The target was a maleylpyruvate isomerase N-terminal domain-containing protein: MTHTAAGYAAAVDRLDLLTQRFASAAERVSDWGAPVPACPRWTARKLVVHLGLIHAWAASAIGASHAPPEAQFDLGDAPLPTWYRARAGELIATLRASAPDSTAWTLWGERVAAFWARRQGHETIVHTFDLAQSLGAGAGEPRADLWSVPEDLALDGIREVVEGFYPRQVRLGRSAGLPGVVRIEVRTDDGALLATLDVPARDGSSDGPLLGTLRGSASQLYLGLWGRAPLPGADAELAEAIHAARLTP

The starting nanobody, numbered sequentially rather than by an antibody scheme, was: ELQLVESGGGLVQAGGSLTVSCAASGDILIIVDEGWSRQAPGKERELVAEISQNGRTWYADTVKGRFTISRDNAKNTLYLQMNSLKPEDTAMYYCAATTPVSRKFGFSHWGQGTQVTVSG

All structures and binding effects here were computed, and none was tested experimentally.

When glutamine 53 to serine was modeled in the binder's CDR2, the complex was predicted to be stabilized. Glutamine had rested against the target's Cys39 and Trp42, while serine kept only Trp42, and binder Arg103 lost its packing against target Pro249. Lost contacts did not explain a gain, though a small side chain may have fitted this target loop more easily. The replacement was carried forward.

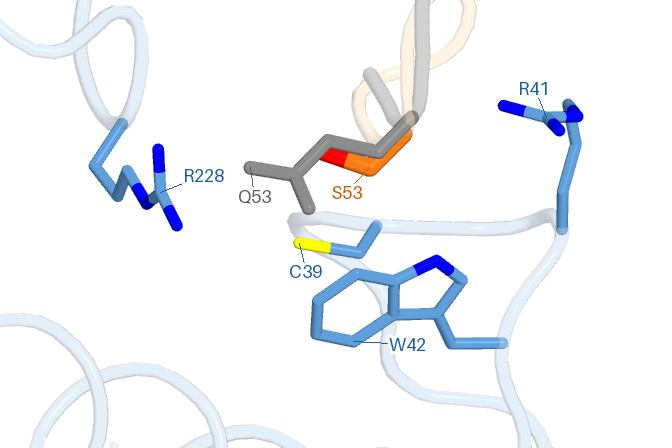
Glutamine 53 to serine beside target Cys39, Arg41 and Trp42, with the old side chain gray, the new one orange and target residues blue. Dashes in these pictures mark polar contacts in a single prediction; the text follows the consensus of the predictions, so the two can differ.

The read on valine 101 to isoleucine, in CDR3, was a large predicted loss in affinity. Valine had nestled against target Trp57 and Glu70, with its backbone hydrogen-bonded to Glu70, whereas the variant could not be placed reliably. Isoleucine is just one carbon larger, suggesting a site with little spare room. Valine stayed.

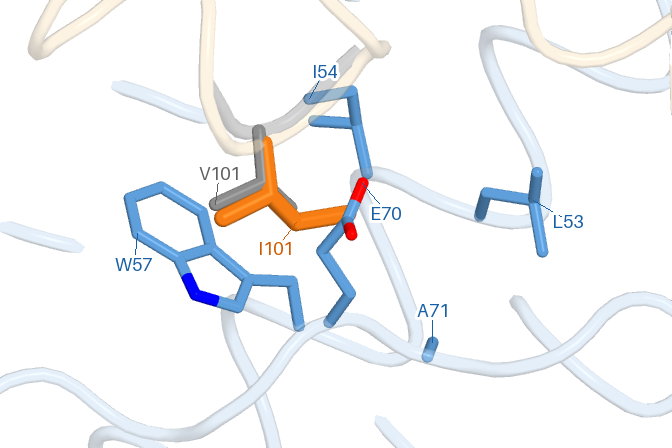
Valine 101 to isoleucine among target Leu53, Ile54, Trp57 and Glu70.

With glutamate 34 to tyrosine in CDR1, the binder's modeled hold on the target was far weaker. Glutamate had formed a salt bridge with target Arg41, which a bulky, neutral ring cannot reproduce. Losing that pairing plausibly explained why no dependable binding arrangement emerged, and glutamate was kept.

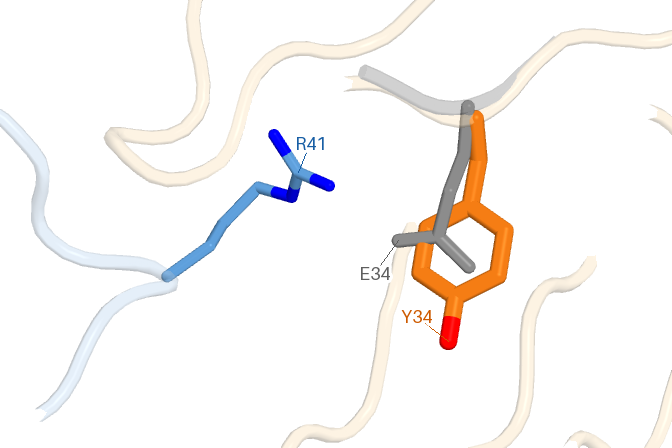
Glutamate 34 to tyrosine near target Arg41, with the variant laid onto the earlier design's pose.

Asparagine 54 to aspartate, in CDR2, gave a poorer predicted binder than the best design so far. Asparagine had only grazed target Ala38, Cys39 and Pro40, yet the variant's placement became uncertain. A negative charge may have been unwelcome beside these uncharged residues, though such faint contacts could not settle it. The replacement was dropped.

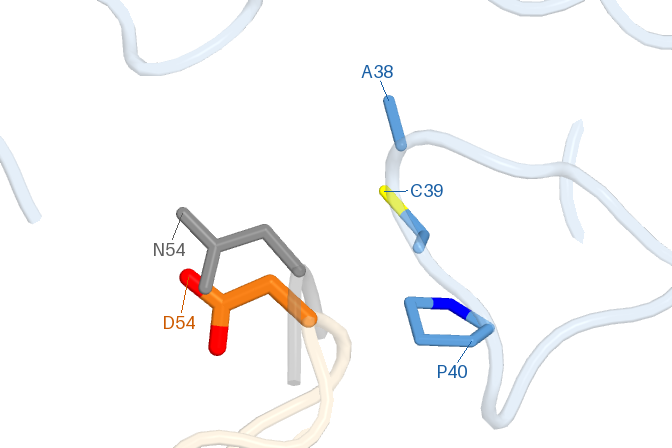
Asparagine 54 to aspartate beside target Ala38, Cys39 and Pro40.

Predicted engagement of the target intensified greatly with serine 52 to arginine in CDR2. Serine had made a backbone hydrogen bond to target Arg41; arginine instead lay against target Arg246, bringing like charges together. Arginines can stack their flat ends, and binder Glu50, which paired with that target residue in the starting design, might have eased the repulsion. The contacts did not readily explain so large a gain, but this became the best design so far.

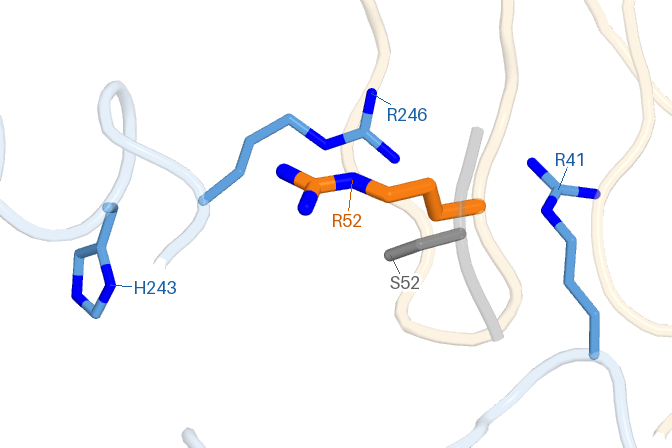
Serine 52 to arginine with target Arg41, His243 and Arg246.

The glycine 106 to glutamine variant was expected to bind far more weakly than the best design so far. Either residue at this CDR3 position merely brushed target Arg174, although binder Arg52 came away from target Arg246. Glycine allows backbone angles that other residues resist, so the loop may have needed it for its shape. Glycine remained.

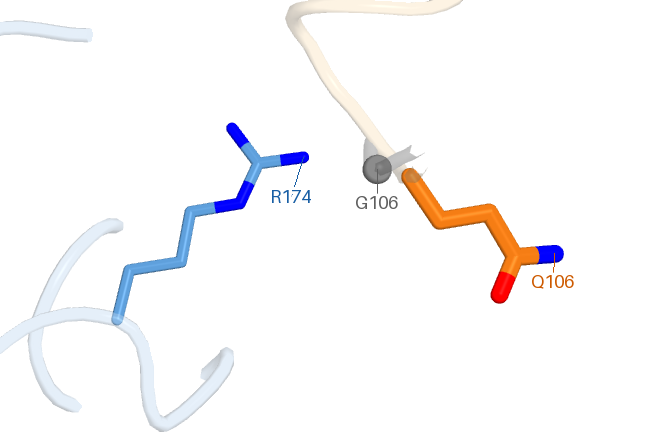
Glycine 106 to glutamine near target Arg174.

When isoleucine 31 to leucine was modeled in CDR1, the complex's predicted stability was essentially unaffected. Both residues hydrogen-bonded to target Lys46 through the backbone, which a similar side chain need not disturb. Binder Ile28 gained a backbone bond to that lysine, while binder Arg52 again lost its packing on target Arg246, suggesting that this loss alone had not caused the previous step's decline. Isoleucine was retained.

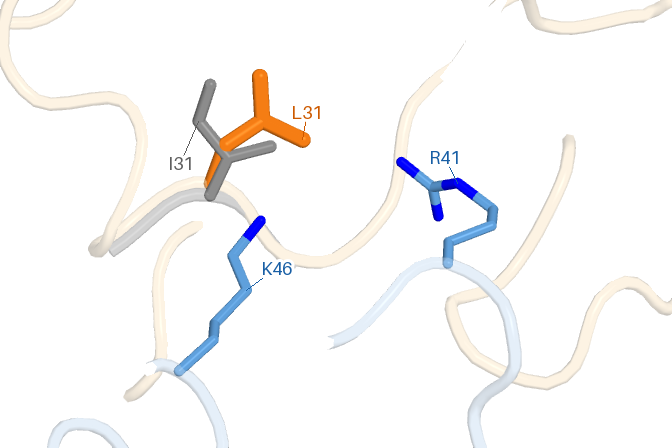
Isoleucine 31 to leucine with target Arg41 and Lys46.

For aspartate 27 to lysine in CDR1, the computed verdict was a large loss in affinity. Aspartate had made only glancing contact with target Phe73, and the lysine variant found no trustworthy position on the target. Reversing the charge could have disturbed the loop or its electrostatic surroundings, but the contacts left the cause open. Aspartate stayed.

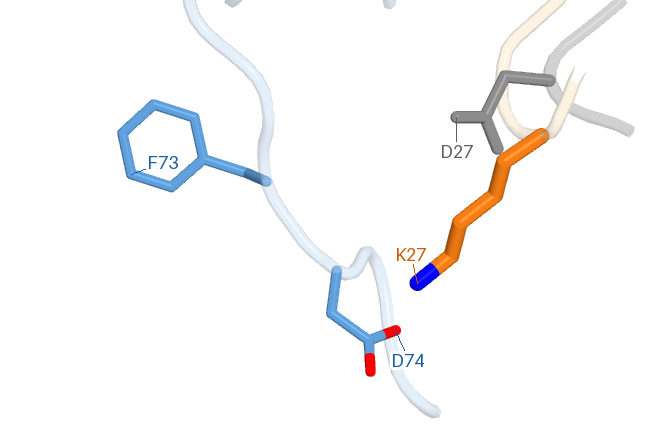
Aspartate 27 to lysine near target Phe73 and Asp74.

In the arginine 52 to lysine variant, the binder's predicted hold was weaker. Lysine regained the backbone bond to target Arg41 but kept a positive charge near target Arg246 without packing against it. Binder Arg103 also lost its backbone bond to target Arg174. Lysine seemed to bring the repulsion without the compensation that arginine's broad, hydrogen-bonding end could offer, and arginine was kept.

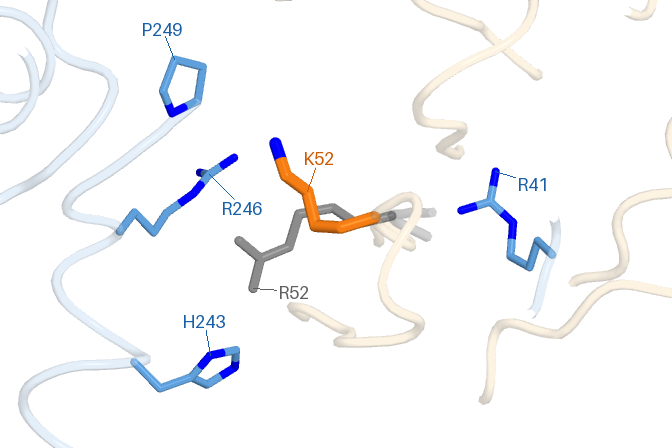
Arginine 52 to lysine among target Arg41, His243, Arg246 and Pro249.

Lysine 104 to phenylalanine, in CDR3, gave a better predicted binder than the best design so far. The ring preserved lysine's contacts with target Trp57 and Leu107 and the backbone bond to Arg168, and also reached target Phe165 and Pro249. This largely hydrophobic pocket presumably suited an aromatic group better than a charged one. Elsewhere, binder Arg103 gained a salt bridge to target Glu123, and binder Arg52 stopped leaning on target Arg246. The replacement was carried forward.

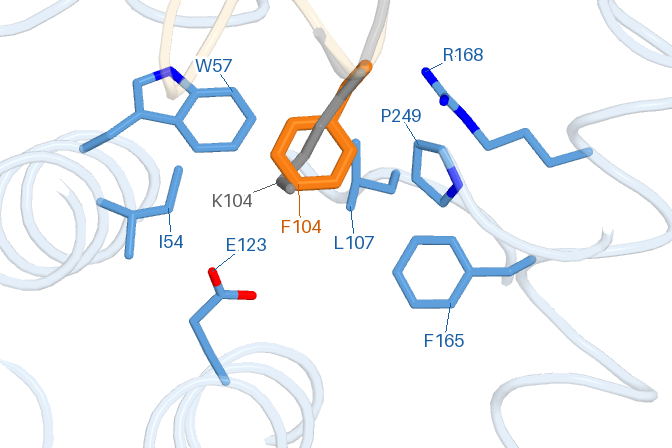
Lysine 104 to phenylalanine among target Trp57, Leu107, Phe165, Arg168 and Pro249.

Modeled engagement persisted about unchanged with phenylalanine 104 to tyrosine. Tyrosine touched the same target residues and kept the backbone bond, although the salt bridge between binder Arg103 and target Glu123 disappeared. The shared ring therefore looked more important than that bridge, and the hydroxyl offered no evident benefit. Phenylalanine stayed.

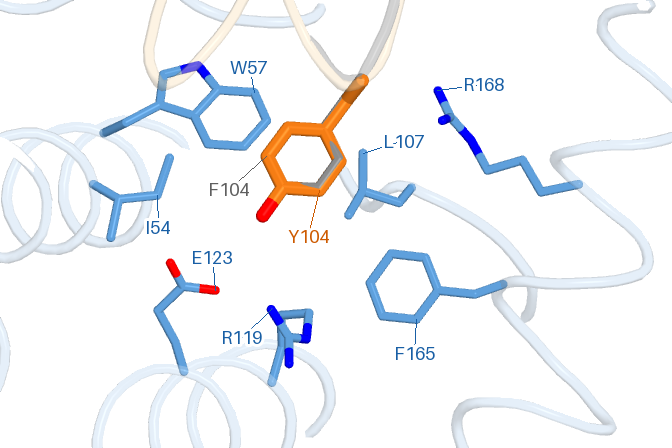
Phenylalanine 104 to tyrosine among target Trp57, Leu107, Glu123 and Phe165.

The reversal of arginine 52 to serine was expected to bind on par with the best design so far. By this step, arginine was hydrogen-bonding to the backbone of target Thr248 and Pro249. Serine gave up those bonds, kept the backbone bond to target Arg41 and removed the like charge near target Arg246, while binder Arg56 lost a salt bridge to target Glu240. Losses and relief may have balanced, and arginine's earlier advantage apparently depended on the rest of the interface, which now included binder Phe104. Arginine was nevertheless retained.

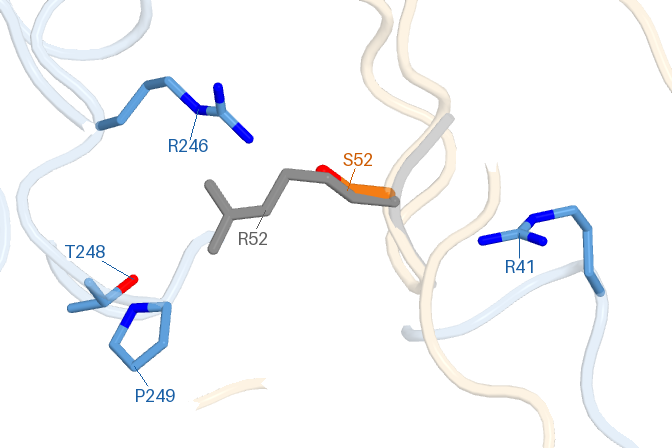
Arginine 52 to serine with target Arg41, Arg246, Thr248 and Pro249.

When phenylalanine 105 to arginine was modeled in CDR3, the predicted complex was destabilized. Phenylalanine had pressed against target Trp57, Ala67 and Trp105, whereas arginine only skimmed target Ala67, Arg168 and Arg174. Binder Val101 also lost its backbone bond to target Glu70. A positive side chain was probably a poor match for a hydrophobic patch bordered by arginines, and the replacement was dropped.

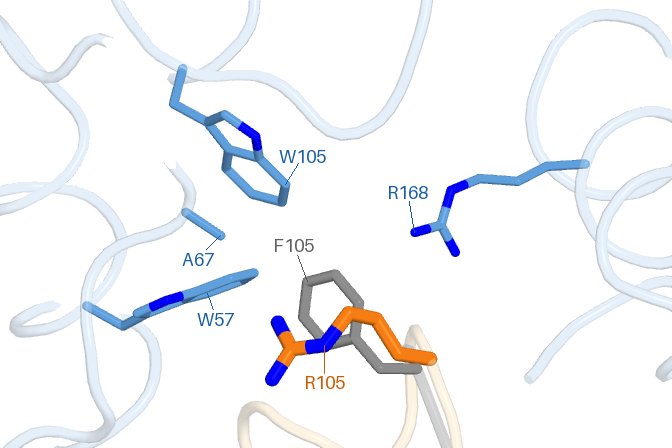
Phenylalanine 105 to arginine with target Trp57, Ala67, Trp105 and Arg168.

The read on serine 102 to proline, also in CDR3, was a predicted loss in affinity. Proline sat against target Glu70, which serine had scarcely reached, but binder Arg52 lost its bond to target Pro249 and came near the like charge of target Arg174. Proline's rigid backbone may have strained the loop more than the added contact repaid. Serine remained.

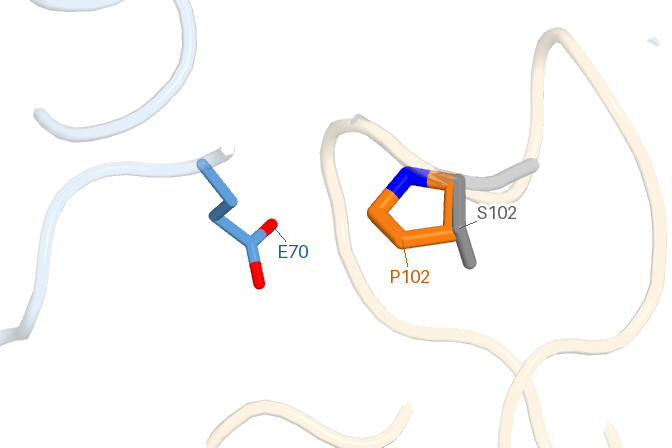
Serine 102 to proline beside target Glu70.

With arginine 56 to histidine in CDR2, the binder's computed hold was about the same. Histidine still lay against target His243 but lacked the salt bridge to Glu240, while binder Trp58 gained contact with target Arg246. Either the bridge contributed little or the new contact made up for it. Arginine was kept.

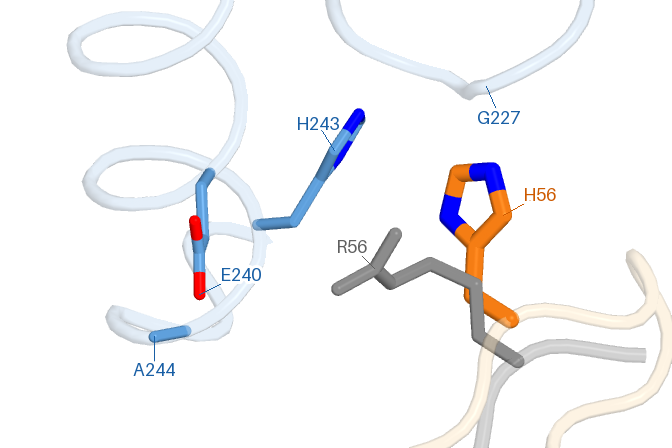
Arginine 56 to histidine near target Glu240, His243 and Ala244.

Isoleucine 28 to leucine, in CDR1, left the binder on par with the best design so far in the predictions. A marginal contact with target Lys46 became a backbone hydrogen bond, and binder Trp58 again met target Arg246. These additions brought no clear benefit, a reminder that extra contacts need not mean tighter binding. Isoleucine stayed.

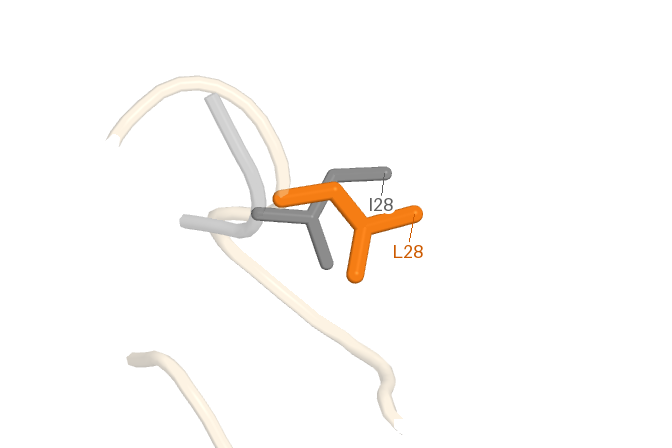
Isoleucine 28 to leucine, with no target residue close enough to be drawn.

Predicted engagement waned with leucine 29 to tryptophan in CDR1. Leucine had fitted against target Arg45, Lys46 and Phe73. Tryptophan kept Phe73 and reached Val49 but left Arg45 and Lys46, and binder Ile51 lost contact with target Arg41. The larger ring may have shifted how the binder sat, and leucine was retained.

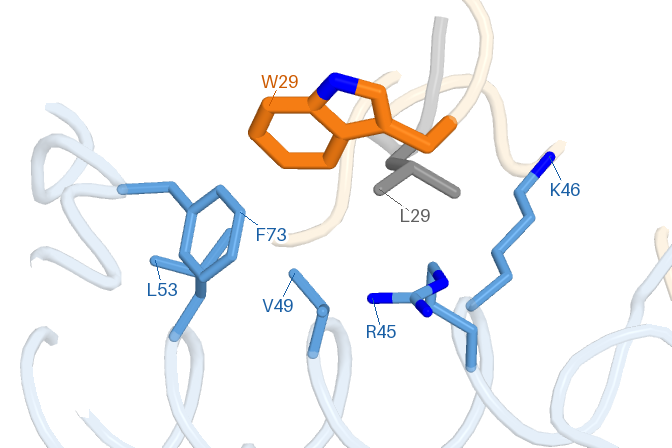
Leucine 29 to tryptophan among target Arg45, Lys46, Val49 and Phe73.

The best design overall combined serine 52 to arginine, glutamine 53 to serine and lysine 104 to phenylalanine. It was predicted to bind far better than the start, with a confidently modeled interface.

Its sequence was: ELQLVESGGGLVQAGGSLTVSCAASGDILIIVDEGWSRQAPGKERELVAEIRSNGRTWYADTVKGRFTISRDNAKNTLYLQMNSLKPEDTAMYYCAATTPVSRFFGFSHWGQGTQVTVSG

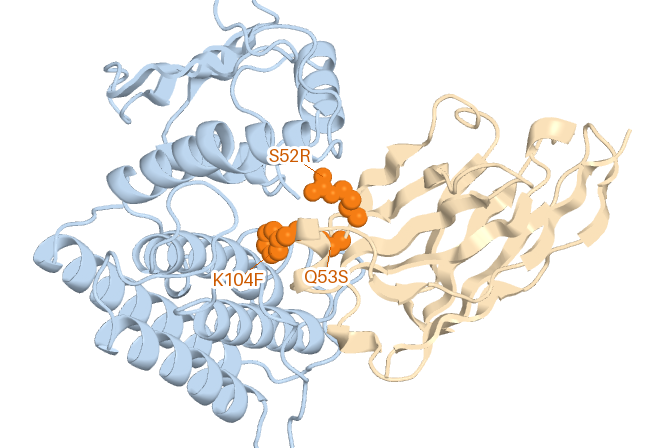
The whole final complex, with the target pale blue, the binder pale orange and the side chains that differ from the start as orange spheres.

Taken together, the predictions favored a CDR3 that covered the hydrophobic surface around target Trp57, with compact valine at binder position 101, phenylalanine or tyrosine at 104 and phenylalanine at 105. Along the target loop bearing Arg41 and Trp42, they favored the binder's acidic Glu34, small Ser53 and neutral Asn54, while its moderately sized Leu29 suited the patch around target Phe73. At binder position 52, arginine outperformed lysine, but serine did about as well once Phe104 was present. Positions 28, 31 and 56 tolerated the replacements tried.

The predictions disfavored extra bulk at binder positions 29 and 101, tyrosine in place of the acid at 34, and new charges at 54 and 105. They also disfavored lysine at 27, proline at 102 and glutamine at 106, where the original residues hardly met the target yet may have supplied the charge or loop shape that the interface relied on.